Scientist: The starting design is a 74-residue minibinder against diadenosine tetraphosphatase from Alphaproteobacteria.

Target: MDKIIYAIGDVHGRDDLLRDLHEHIRDYHKLMHSGRDAEFIHVGDYIDGGAHSREVIDRLMSGLGDFQMTCLLGNHEAMLLECLATDNRQAWYTWLSNGGEETLASFGMSLRFGGYDPDELRACLGEERIAWLKSLPLYKTIAPYLFVHAGIAPGVPIDEQQPKDMLWIRSRFLESEKDHGYVVVHGHTPGDEPVVKTNRICIDTGATSNGLLSAAVLHGTAAPVFLRAVGRPGKTA

Starting binder: SMAQLYAIRGKIKALHHTDSEQELNPAEKQDIWDKLSALEDEIAEIEKTANAEELEAIAILRDHIAFVKELILQ

How does it sit?

Colleague: The structures and binding effects here are a prediction model's presumably reasonable guesses, and none is measured. Binder helices 1 and 3 surround target Phe113 and lie against the target helix bearing Tyr93 and Ser97. Binder Asp19 and Glu21 reach target Arg170 and Arg172.

Scientist: What about mutating tyrosine 6 to isoleucine and isoleucine 60 to glutamate? Both original residues touch target Phe113.

Colleague: This is predicted to improve binding and becomes the incumbent. Ile6 keeps that contact. Glu60 adds a salt bridge to target Arg89 and hydrogen bonds to Tyr116 and the Gly114 backbone. These plausibly outweigh salt bridges lost elsewhere, though either mutation could contribute.

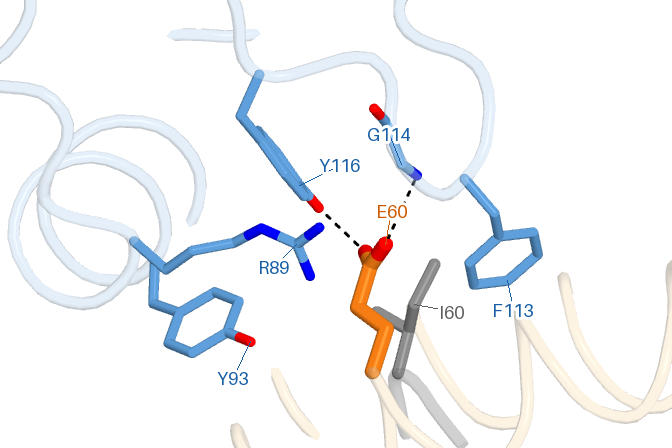
Isoleucine 60 (gray) to glutamate (orange), with target Arg89, Tyr93, Phe113, Gly114 and Tyr116 in blue. These views use one predicted model apiece and draw its polar contacts as dashes; the text counts only contacts that most of the models share.

Scientist: And alanine 44 to aspartate, off the interface in helix 2, with glutamate 60 to isoleucine, at that polar site?

Colleague: A large predicted loss. Ile60 touches target Phe113 and Gly114, but its side chain cannot hydrogen-bond, which is the likely cause.

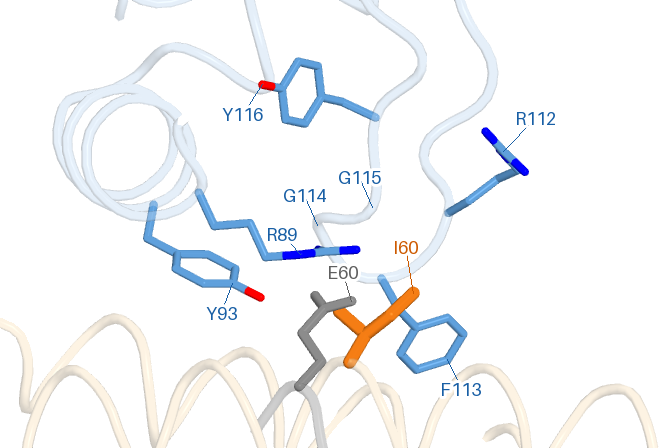
Glutamate 60 to isoleucine, with target Arg89, Tyr93, Phe113 and Tyr116.

Scientist: Take isoleucine 6 to arginine, isoleucine 12 to valine, serine 20 to threonine and alanine 44 to aspartate. Only Ile6 steadily touches the target, at Phe113.

Colleague: Predicted binding is stronger, and all four join the incumbent. Arg6 grazes target Phe113 and Thr20 grazes target Lys164, while the others make no lasting contact. These contacts don't explain the gain.

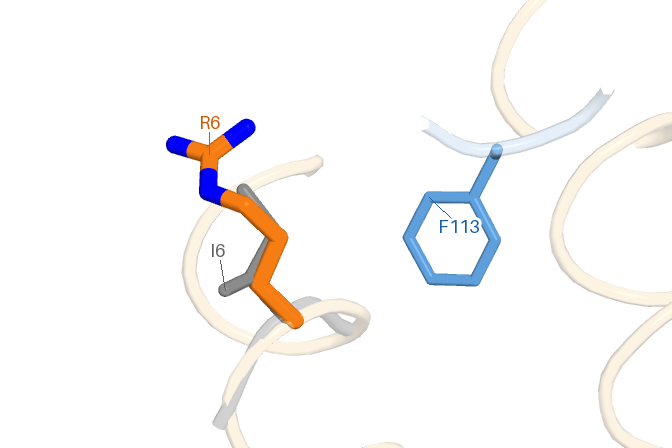
Isoleucine 6 to arginine, with target Phe113.

Scientist: What of arginine 6 to phenylalanine and arginine 9 to tryptophan? Arg6 skims target Phe113, and Arg9 rests against target Leu111 and Phe113.

Colleague: The variant is predicted to be neutral, so the incumbent stays. Both rings touch target Leu111, Arg112 and Phe113, and Trp9 also reaches target Leu96. Extra aromatic surface here apparently brings no net benefit.

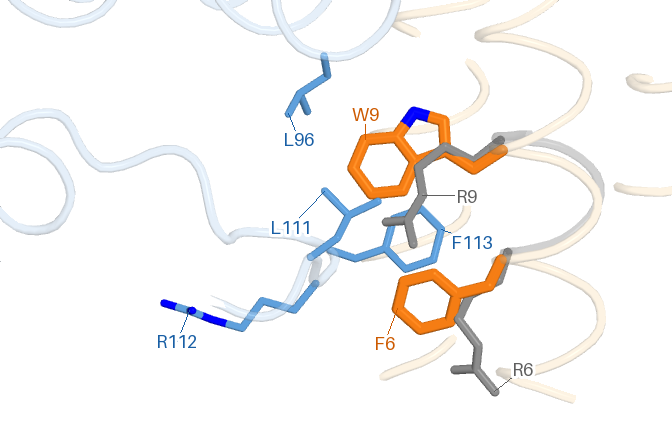
Arginine 9 to tryptophan and arginine 6 to phenylalanine, with target Leu96, Leu111, Arg112 and Phe113.

Scientist: Consider arginine 6 to asparagine, arginine 9 to isoleucine, lysine 13 to tyrosine and histidine 64 to tyrosine. Beyond those arginine contacts, Lys13 touches target Ser97 and pairs with Glu101, while His64 meets target Tyr93.

Colleague: Together they are expected to hurt. Asn6 hydrogen-bonds to target Arg112, Ile9 touches target Arg112 and Phe113, and Tyr64 stays against target Tyr93. Tyr13 replaces the salt bridge with a hydrogen bond, one possible cost among four mutations.

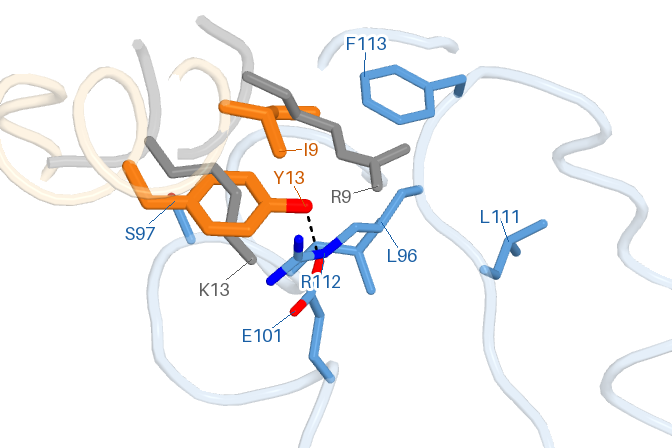
Lysine 13 to tyrosine and arginine 9 to isoleucine, with target Ser97, Glu101, Arg112 and Phe113.

Scientist: How about glutamate 21 to glutamine and aspartate 63 to leucine? Glu21 pairs with target Arg172 and touches Ile169 and Arg170; Asp63 hydrogen-bonds to target Tyr93.

Colleague: Predicted binding is much weaker. Gln21 loses steady contact, and Leu63 lies against target Arg89 and Tyr93 without the hydrogen bond. Removing acids near target arginines probably costs electrostatic attraction.

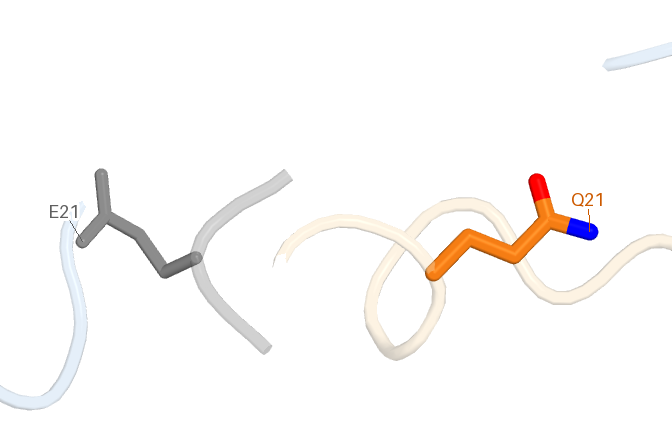
Glutamate 21 to glutamine, with the old binder laid onto the new pose and no target residue close enough to draw.

Scientist: And glutamate 60 to isoleucine alone? In the incumbent, Glu60 touches target Tyr93 and Phe113 and hydrogen-bonds to the Gly114 backbone.

Colleague: It is predicted to be strongly deleterious. Ile60 keeps only the contact with target Phe113. This isolates the glutamate's value and suggests that the site needs a hydrogen-bond acceptor as well as packing.

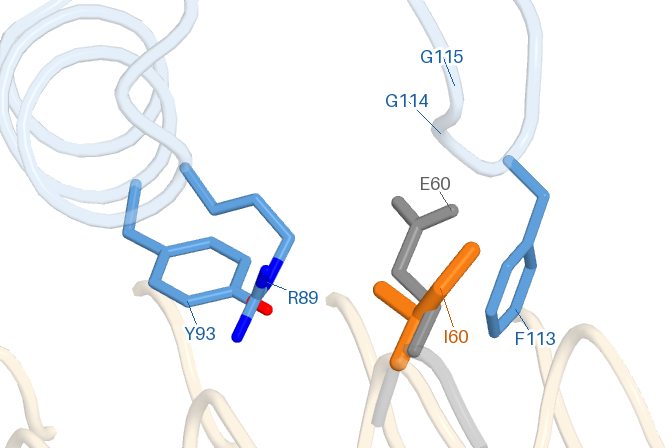
Glutamate 60 to isoleucine, with target Arg89, Tyr93, Phe113 and Gly114.

Scientist: What about arginine 9 to alanine with alanine 57 to lysine? Both positions flank target Phe113.

Colleague: A large predicted loss, and the binder can't be placed reliably, so its contacts are uncertain. Alanine may leave a gap beside the ring, or lysine may crowd it.

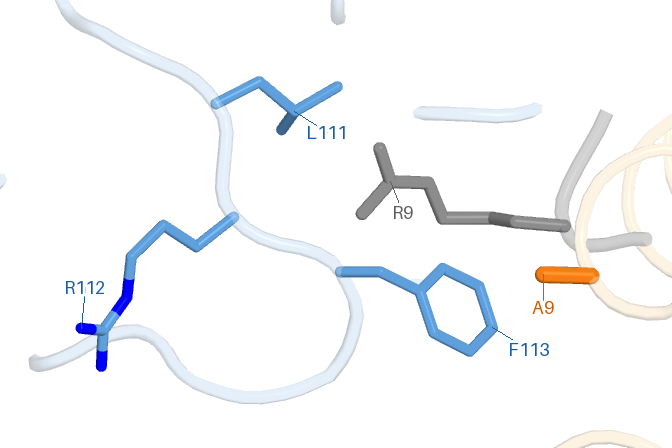
Arginine 9 to alanine, with target Leu111, Arg112 and Phe113.

Scientist: Take histidine 16 to leucine, aspartate 19 to glutamine, histidine 64 to tyrosine and phenylalanine 67 to threonine. The three original rings touch target Tyr93, His16 hydrogen-bonds to target Ser97, and Asp19 pairs with target Arg170.

Colleague: This is predicted to impair binding greatly, and the pose shifts. Leu16, Tyr64 and Thr67 still meet target Tyr93, and Thr67 hydrogen-bonds to target Arg89. The bond at position 16 and the salt bridge at 19 disappear, but no single mutation can be blamed.

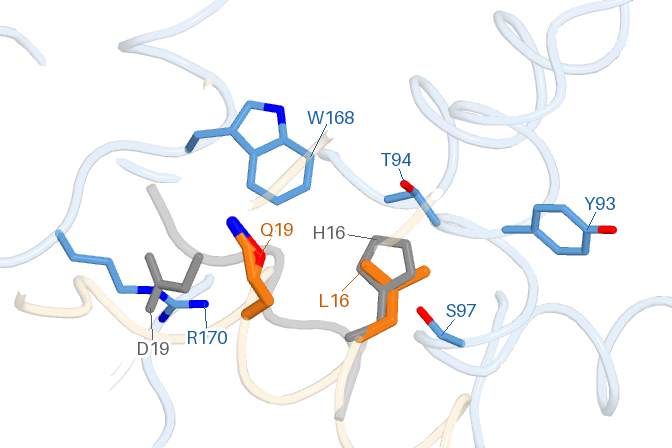
Histidine 16 to leucine and aspartate 19 to glutamine, with target Tyr93, Thr94, Ser97, Trp168 and Arg170.

Scientist: And phenylalanine 67 to isoleucine? That helix 3 ring lies against target Gln90 and Tyr93.

Colleague: Predicted binding is weaker. Ile67 keeps both neighbours, but a branched side chain probably fits them less well than a flat ring.

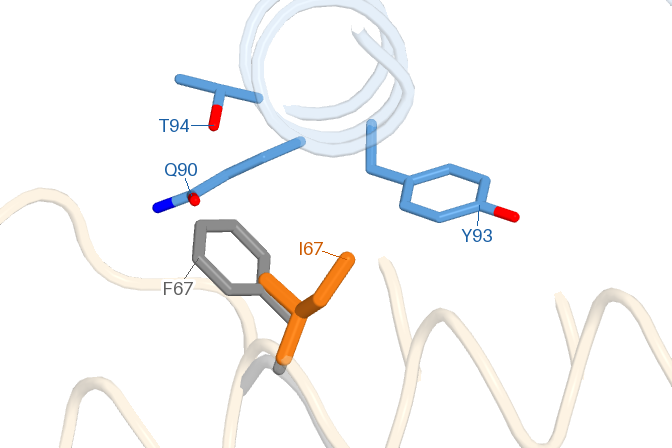
Phenylalanine 67 to isoleucine, with target Gln90, Tyr93 and Thr94.

Scientist: What of arginine 9 to glutamate with glutamate 60 to isoleucine, both bordering target Phe113?

Colleague: The pair is expected to hurt badly. Both still touch that ring, but Glu9 sits near target Glu101. Repulsion may add to the cost of losing Glu60.

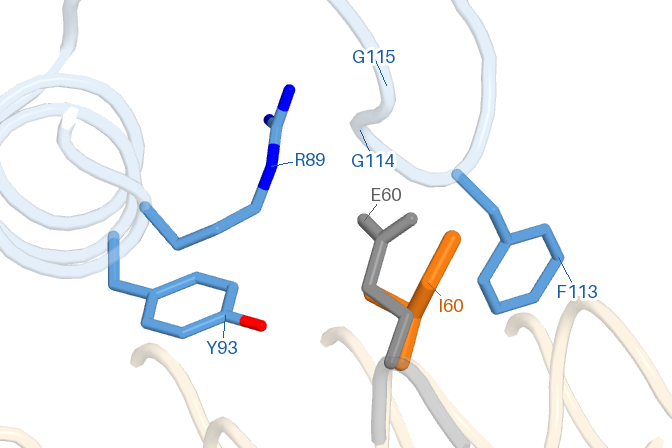
Glutamate 60 to isoleucine, with target Arg89, Tyr93, Phe113 and Gly114.

Scientist: How about glutamate 21 to lysine and leucine 61 to valine? Glu21 pairs with target Arg172, and Leu61 touches target Phe113.

Colleague: A predicted loss. Lys21 gives up the salt bridge and meets target Pro190, while Val61 stays against target Phe113. Either charge reversal or looser packing could be responsible.

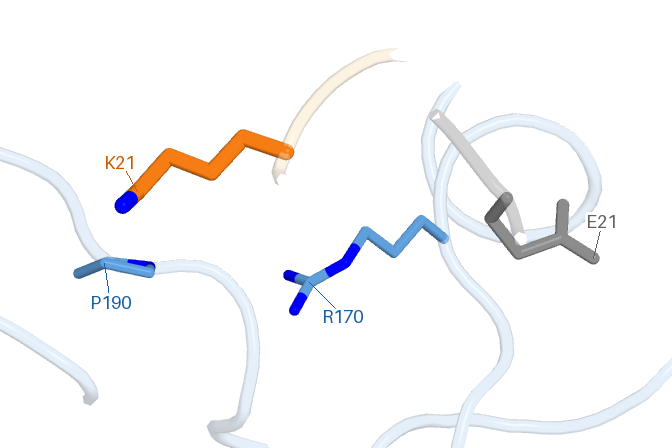
Glutamate 21 to lysine, with target Arg170 and Pro190 and the old binder laid onto the new pose.

Scientist: And aspartate 19 to phenylalanine? Asp19, in helix 1, forms a salt bridge with target Arg170.

Colleague: It is predicted to be beneficial and joins the incumbent. Phe19 itself has no steady target contact, while binder His17 and Thr20 replace Thr18 in hydrogen-bonding to target Asn98. The effect may be indirect, but those bonds also appear in the losing variant containing Gln19, so they don't explain it alone.

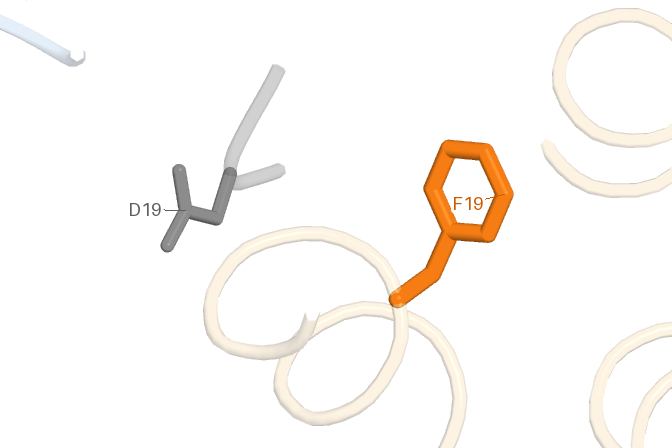
Aspartate 19 to phenylalanine, with the old binder laid onto the new pose and no target residue close enough to draw.

Scientist: What about leucine 61 to lysine with phenylalanine 67 to isoleucine? Leu61 meets target Phe113, and Phe67 meets target Gln90 and Tyr93.

Colleague: Predicted binding is far weaker, with no trustworthy placement of the binder. Ile67 is already a predicted loss by itself, and a charge beside target Phe113 probably compounds it.

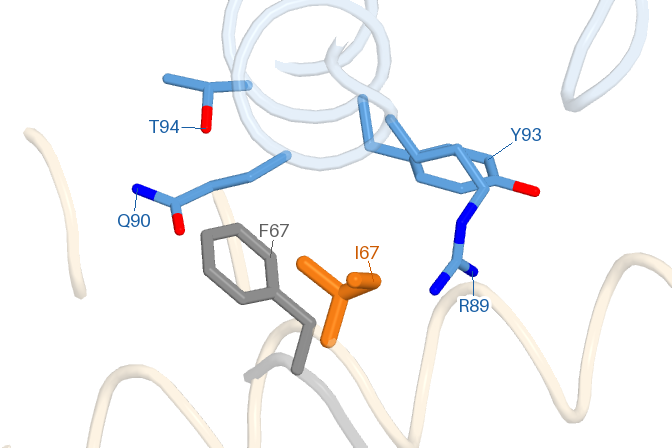
Phenylalanine 67 to isoleucine, with target Arg89, Gln90, Tyr93 and Thr94.

Scientist: And leucine 61 to tyrosine, at that same contact with target Phe113?

Colleague: A large predicted loss. Tyr61 touches the ring, but binder Leu5 and Arg9 no longer do. The bulkier side chain likely disrupts the pocket they share.

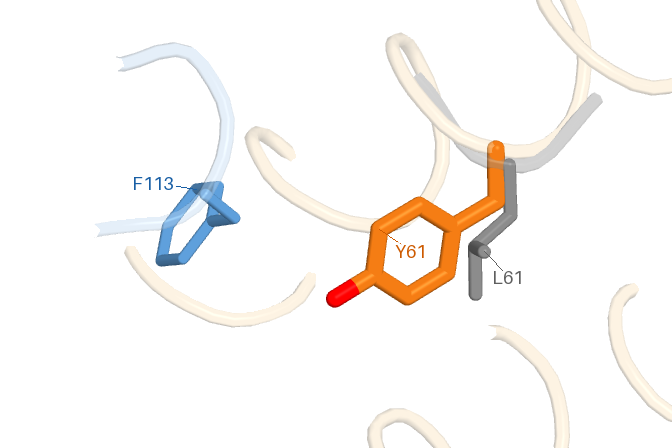
Leucine 61 to tyrosine, with target Phe113.

Scientist: Which design is best overall?

Colleague: The incumbent carrying Phe19: SMAQLRAIRGKVKALHHTFTEQELNPAEKQDIWDKLSALEDEIDEIEKTANAEELEAIAELRDHIAFVKELILQ

Its predicted binding is far stronger than the starting design's, with a confidently modelled interface. Its net mutations are tyrosine 6 to arginine, isoleucine 12 to valine, aspartate 19 to phenylalanine, serine 20 to threonine, alanine 44 to aspartate and isoleucine 60 to glutamate.

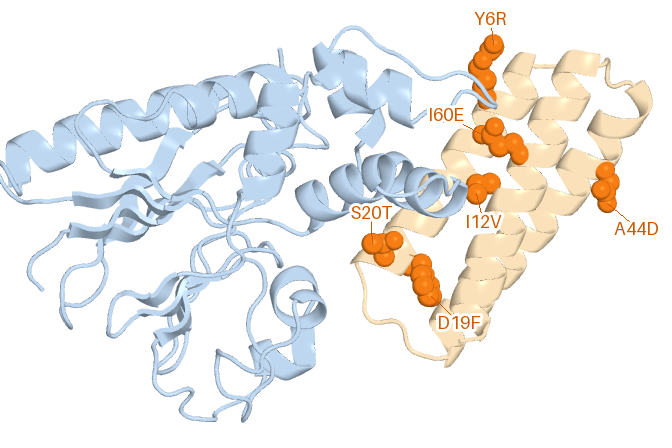
The final complex, with the target pale blue, the binder pale orange and side chains that differ from the start as orange spheres.

Scientist: So what does this target want from a binder?

Colleague: The predictions favor a snug pocket for target Phe113, lined by binder Met2, Leu5, Arg9, Ala57, Glu60 and Leu61. Single mutations support glutamate at 60, which can hydrogen-bond to the target loop, leucine over tyrosine at 61, and an aromatic ring at 67 against target Tyr93. They also favor phenylalanine over aspartate at 19, for unclear reasons.

Combined mutations suggest, less firmly, keeping the polar partners: Lys13 for target Glu101, His16 for target Ser97, Asp63 for target Tyr93, and Glu21 for target Arg170 or Arg172. Larger rings at 6 and 9 bring no predicted gain. The predictions disfavor isoleucine at 60 or 67 and extra bulk at 61, and probably also lysine at 57 or 61 and an acid at 9.